# Shaping an antibody interface against a MoaD/ThiS family protein

A surface that mixes aliphatic side chains, exposed backbone and charges of both signs poses a difficult problem: a binder must cover the nonpolar atoms without leaving polar groups stripped of water and unpaired. The MoaD/ThiS family protein of a Thorarchaeota archaeon presented such a surface to an antibody Fv. All structures and binding outcomes described here were computed rather than measured.

Target sequence: MSASSLGEAMSEIIRKQMIRRVIVEEAKTVAELLAELEISMDHIVLVDGKKVSSDFVLRMEDNVVVLPKIAGG

Starting Fv: VH: QVQLVQSGAEVKKPGASVKVSCKGSGYTSDYYIYHWVRQAPGQRLEWIGEIIVVILQLRYNQKFKGRVTLTVDISASTAYMELSSLRSEDTAVYYCARQDIGDDYLEIWGQGTLVTVSS VL: DVVMTQSPLSLPVTPGEPASISCRSSQSVVYDKSNTRLNWYLQKPGQSPQLLIYGVSNRASGVPDRFSGSGSGTDFTLKISRVEAEDVGVYYCMQSVYLPETFGQGTKVEIK

Co-folded model of the target and the binder:
Amino acid sequence: MSASSLGEAMSEIIRKQMIRRVIVEEAKTVAELLAELEISMDHIVLVDGKKVSSDFVLRMEDNVVVLPKIAGG
Amino acid sequence: QVQLVQSGAEVKKPGASVKVSCKGSGYTSDYYIYHWVRQAPGQRLEWIGEIIVVILQLRYNQKFKGRVTLTVDISASTAYMELSSLRSEDTAVYYCARQDIGDDYLEIWGQGTLVTVSS
Amino acid sequence: DVVMTQSPLSLPVTPGEPASISCRSSQSVVYDKSNTRLNWYLQKPGQSPQLLIYGVSNRASGVPDRFSGSGSGTDFTLKISRVEAEDVGVYYCMQSVYLPETFGQGTKVEIK
């Protein structure tokens, strides 16, 4: 494994550790959730695999995943 | 300039399985959703399922659940669809399409793979 | 399944004339507050589908401004202000709110 490949592997490990599956205990917006988790608005939030905006109201039954946004995307 | 290149046409007997590959050019990433869509002769496009690579979340059209397996090899930038217990009505062109996880649309499509099921 | 119904299914047009394609969903395809997951694809003869319009009215990269989309709720329209020979093919609307994601029957646009 080259030094470049090792650096890439470490970056991937850190990024994957920032992925959070969240259980929402009461209705709240994506913006409110991110603020509670002390996460900036530079994240992508998925509800049942679909991206939602900061205004979206999350509910207890939603399958919520918070992903760090990557460059260019 | 991302392209999706699919494996070649296949001819299968009823009861067999087929595995179609879909290789992306250039870049390795897991912030993609790979979709599979088919089109039988003279018919509309039909969604088969998707895999959200970064979280390995799979969703299927219930019509195909139990017969379809979607996988991805991230290091090879290749998605796979395997369809088992083939029937003649499975004869179709099978497309892969890639969606960036932050988008709501399928902008990049493979060239299609004809699968013919006949005895 | 959400049924997507297109009209007409066959649309012969004279070059330079406008064309209009209707798409109706059996239920609302609004997923969040300002995000309607209704897209339009064109499949030219012998080709893969290509994205034309996403989110009801947004043109994909490289799509000429003679293409426009509109609508809300369950009723959507794709318009071509001046049809050109390169516009022939089958047009599909697609919803991606509910599983399975579903396409309309297609509208075959051809030069008469």

Binder residues carry the prefix H: (heavy chain) or L: (light chain), target residues carry none, and numbering is sequential along each chain. Each round tested one swap in the parent sequence, the best design up to that point.

## The light-chain loops

In the first round, L:K33R, compared with the parent sequence, was predicted to roughly preserve affinity. L:Lys33, in CDR-L1, had formed a salt bridge with Asp55, whereas arginine found no lasting partner despite its equal charge. That ion pair apparently contributed little.

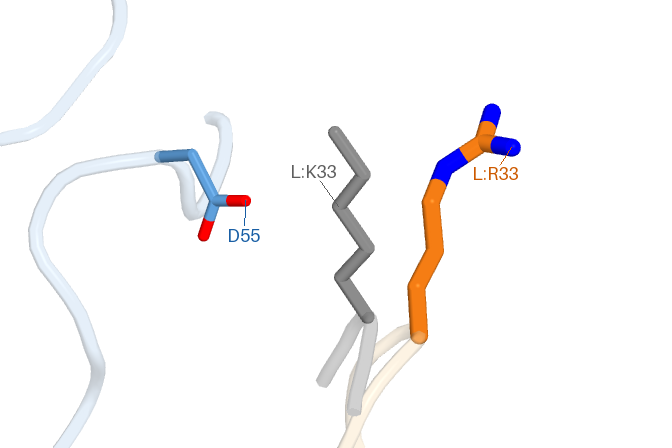
The L:K33R swap near Asp55, with the old side chain in gray, the new one in orange and the target in blue. Here and below, any dashes link polar atoms that lie close in one sampled model; the text follows the consensus of the predictions, so the two can differ.

Given L:E101Y in CDR-L3, the model expected essentially unaltered binding. Glutamate had paired with the charge of Lys50, while tyrosine rested against that lysine, whose hydrogen bond to the binder backbone moved from L:Ser96 to L:Val97. Packing may have compensated for the lost salt bridge, and the swap was not kept.

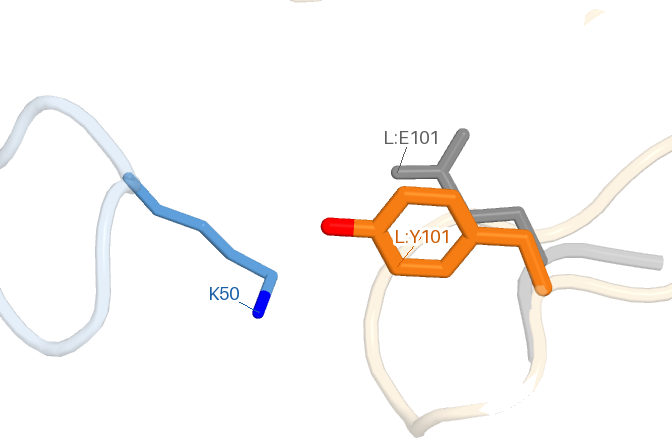
The L:E101Y swap beside Lys50.

The L:Y31W variant bound better in the prediction and became the parent sequence. In CDR-L1, tyrosine had lain against Lys50 and Val52 and hydrogen-bonded to the Val47 backbone. Tryptophan extended the packing to Val47 and Phe56 and bonded to the Lys51 backbone instead. The broader indole plausibly covered this nonpolar patch more fully. Elsewhere, H:Gln57 gained a hydrogen bond to Asn63, L:Val97 replaced L:Ser96 as the backbone partner of Lys50, and the positive charges of L:Arg37 and Lys50 were no longer close.

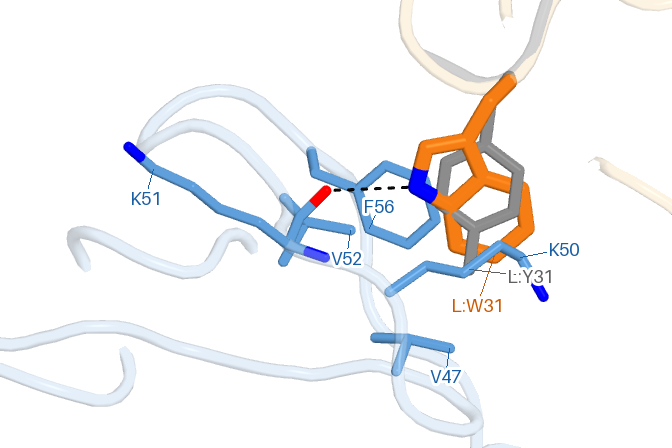
The L:Y31W swap among Val47, Lys50, Lys51, Val52 and Phe56.

## The heavy-chain loops

When H:I52L was introduced into CDR-H2, the modelled complex was about as tight as before. Isoleucine had sat against Gly49, whereas leucine only grazed Leu46. Moving the branch point of this aliphatic side chain seemed to matter little, and isoleucine stayed.

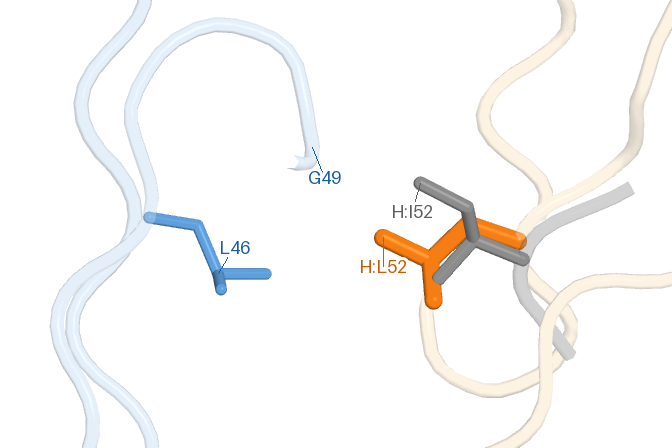
The H:I52L swap near Leu46 and Gly49.

Once H:G102E was in the sequence, predicted affinity was higher, and the swap was carried forward. The CDR-H3 glycine had scarcely reached Lys51. Glutamate formed salt bridges with Lys51 and Lys69 and leaned on Ile44. It probably suited the site because its methylenes could meet a nonpolar residue while its carboxylate answered the neighbouring positive charges.

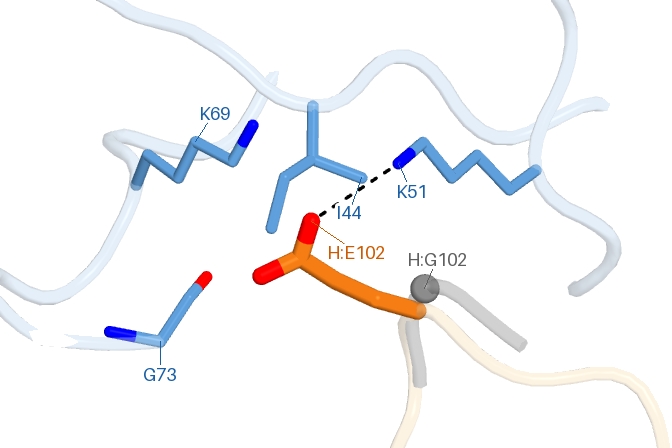
The H:G102E swap with Ile44, Lys51, Lys69 and Gly73.

Assessed for binding, the H:Y31F variant was computed to hold the target less strongly than the parent sequence and was set aside. This CDR-H1 tyrosine had nestled among Arg15, Ile44, Leu67, Pro68 and Ile70, with a hydrogen bond to the Pro68 backbone. Phenylalanine lost that bond and, while still touching Arg15 and Leu67, shifted toward Glu12, Lys16 and Ile19. The salt bridge from H:Asp30 to Arg15 also disappeared, and new contacts with the helix evidently did not compensate. The hydroxyl seems to have held the ring in place.

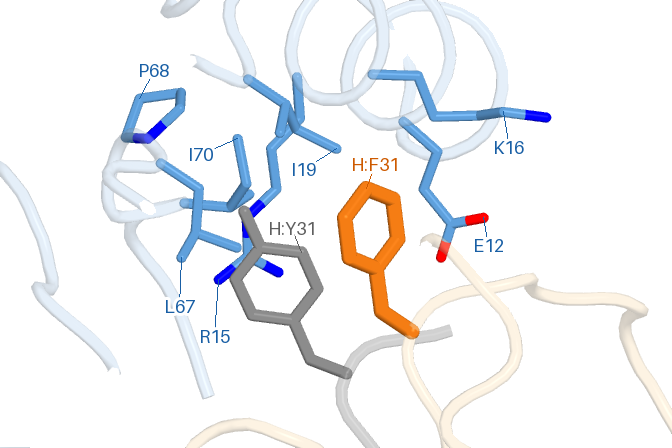
The H:Y31F swap amid Glu12, Arg15, Lys16, Ile19, Leu67, Pro68 and Ile70.

## The loop around Gly49 and Lys50

L:V97Q, compared with the parent sequence, was predicted to reduce affinity and was not adopted. The backbone of this CDR-L3 valine had hydrogen-bonded to Lys50, but glutamine made no persistent contact. Lys50 engaged L:Ser96 and L:Glu101 instead, while L:Trp31 lost its hold on Lys50 and Lys51. The cost may therefore have come from disturbing the adjacent CDR-L1.

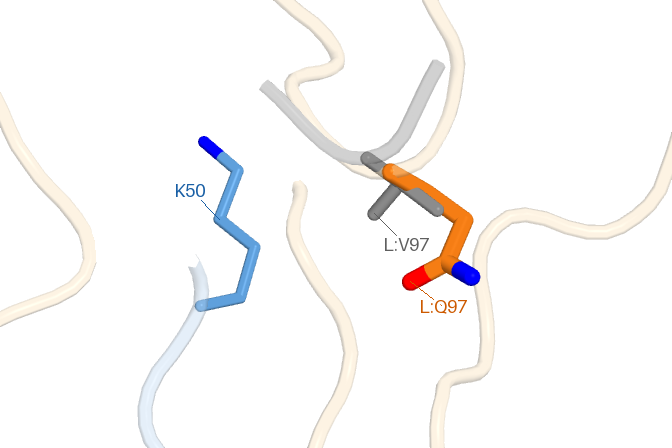
The L:V97Q swap beside Lys50.

Given H:I33Y in CDR-H1, binding was expected to remain much the same. Isoleucine had only brushed Gly49, whereas tyrosine covered it and hydrogen-bonded to its backbone. The contacts did not explain why this brought no benefit, and the parent sequence stood.

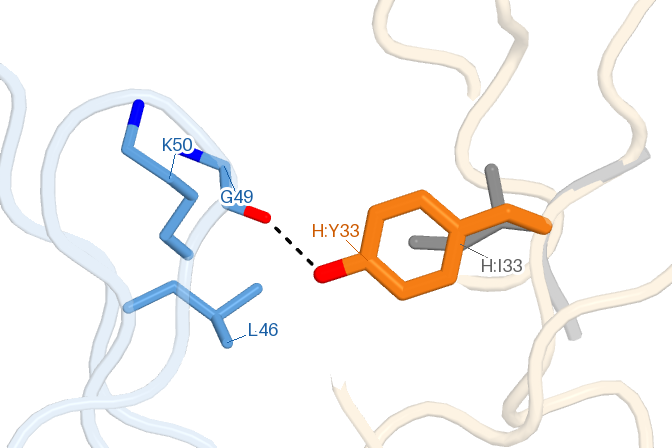
The H:I33Y swap near Leu46, Gly49 and Lys50.

The L:V97L variant bound far worse, according to the model, and was discarded. Valine had supplied a backbone hydrogen bond to Lys50, but with leucine the complex could not be placed reliably, so no new contacts could be read. Since glutamine had also fared poorly, the compact, β-branched valine may have supported the shape of the loop.

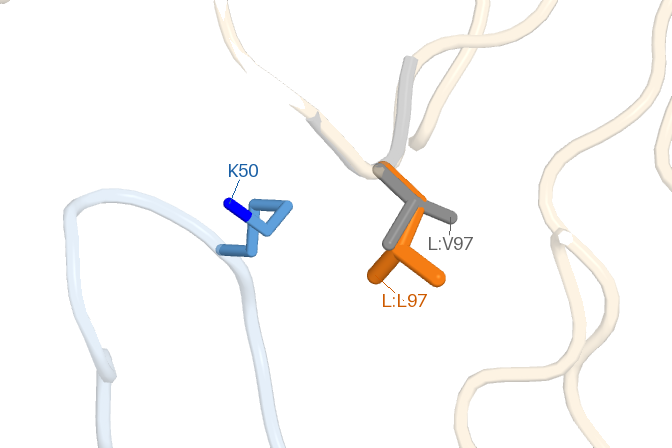
The L:V97L variant superimposed on the pose of the parent sequence, beside Lys50.

When H:E50W was introduced into CDR-H2, the predicted complex was tighter, and the variant became the parent sequence. Glutamate had lacked a stable partner on the target, while tryptophan lay across Asp48 and Gly49. H:Arg59 exchanged its hydrogen bond to the Asp48 backbone for a salt bridge with that residue, and H:Ile52 loosened its contact with Gly49. The gain could reflect better coverage of the loop, removal of a negative charge near Asp48, or both.

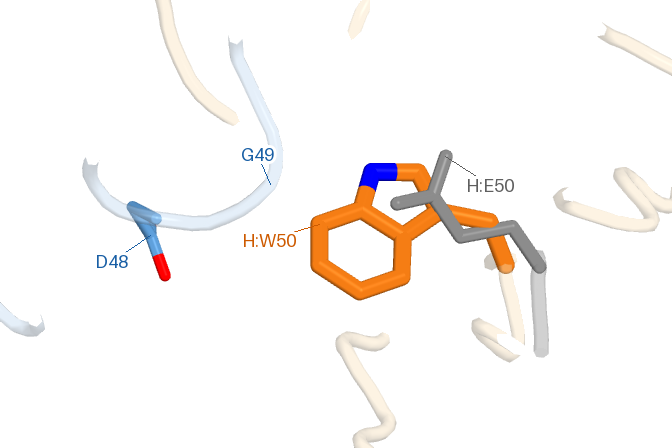
The H:E50W swap with Asp48 and Gly49.

With H:I52Y in the sequence, computed affinity was far lower, so isoleucine remained. It had only skimmed Leu46 and Gly49, whereas tyrosine pressed on both and hydrogen-bonded to the Gly49 backbone. However, packing was lost between H:Trp50 and Gly49, H:Ile55 and Arg21, and H:Glu102 and Lys51. A position that had earlier tolerated leucine probably could not take an aromatic ring without displacing its neighbours.

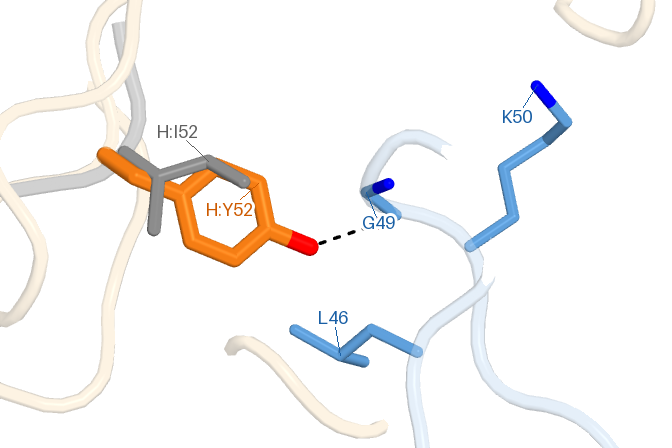
The H:I52Y swap near Leu46, Gly49 and Lys50.

## The Leu67 patch and the Asp55 edge

The H:Y31H variant was predicted to bind less strongly than the parent sequence and was dropped. Of the tyrosine's partners, histidine kept only Ile70, and the hydrogen bond to Pro68 vanished. Together with the phenylalanine result, this suggested that the site called for both the six-membered ring and the hydroxyl at its tip.

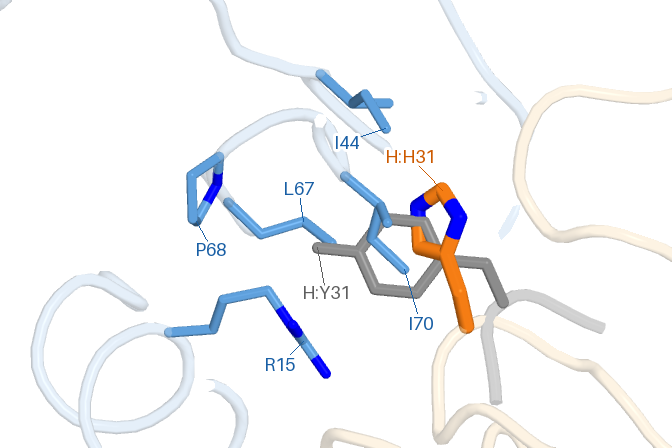
The H:Y31H swap among Arg15, Ile44, Leu67, Pro68 and Ile70.

L:K33G was predicted to leave affinity near that of the parent sequence and was not retained. Glycine gave up the salt bridge to Asp55 and offered nothing in its place. Such ion pairs often yield little when water can solvate the separated charges.

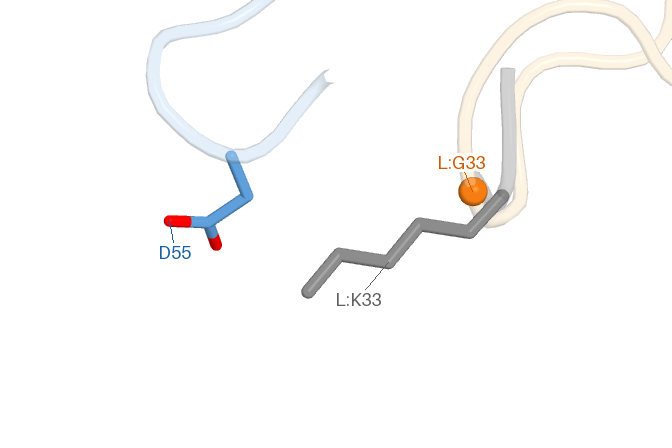
The L:K33G swap near Asp55.

Given H:I101L in CDR-H3, the model expected little change in binding. Isoleucine had rested on Leu46, and leucine reached Leu67 as well, although H:Glu102 no longer lay against Lys51. Either aliphatic residue appeared adequate for these nonpolar strand positions, and isoleucine was kept.

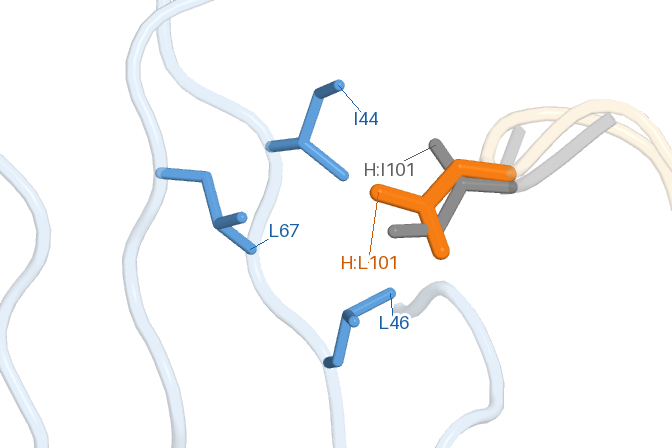
The H:I101L swap with Ile44, Leu46 and Leu67.

The L:K33A variant bound about equally in the prediction, leaving the parent sequence unchanged. Alanine removed the salt bridge to Asp55 without altering other contacts. As with arginine and glycine, the pairing seemed dispensable.

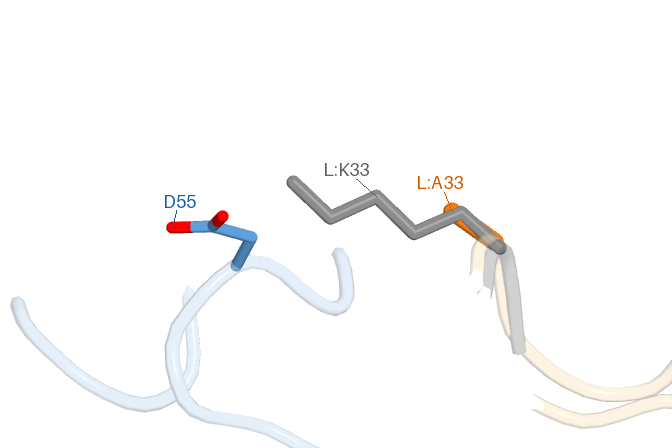
The L:K33A swap near Asp55.

## The interface as a whole

The best design, L:Y31W/H:G102E/H:E50W, had a confidently modelled interface and was predicted to bind far better than the starting Fv.

Final Fv: VH: QVQLVQSGAEVKKPGASVKVSCKGSGYTSDYYIYHWVRQAPGQRLEWIGWIIVVILQLRYNQKFKGRVTLTVDISASTAYMELSSLRSEDTAVYYCARQDIEDDYLEIWGQGTLVTVSS VL: DVVMTQSPLSLPVTPGEPASISCRSSQSVVWDKSNTRLNWYLQKPGQSPQLLIYGVSNRASGVPDRFSGSGSGTDFTLKISRVEAEDVGVYYCMQSVYLPETFGQGTKVEIK

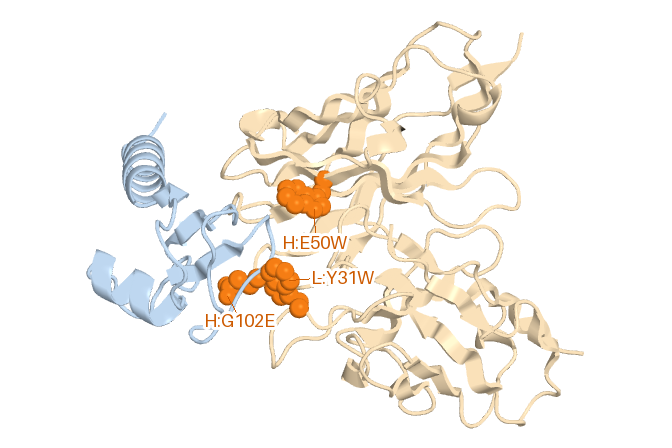
The final complex, with the target in pale blue, the binder in pale orange and the side chains changed by L:Y31W/H:G102E/H:E50W as orange spheres.

The predictions favored an interface carried by well-placed aromatic residues: L:Trp31 over Val47, Val52 and Phe56, H:Trp50 over Asp48 and Gly49, and H:Tyr31 bonded to the Pro68 backbone. They also favored the acidic H:Glu102, whose salt bridge with Lys51 persisted in the final model, an aliphatic residue at H:101 against Leu46, and valine at L:97, where the backbone met Lys50. Position L:33 tolerated every replacement tried.

The changes to avoid, on these predictions, were phenylalanine or histidine at H:31, longer side chains at L:97, and a bulky ring at H:52 alongside H:Trp50. Added contacts alone did not ensure better predicted binding, and each had to be weighed against what neighbouring residues gave up.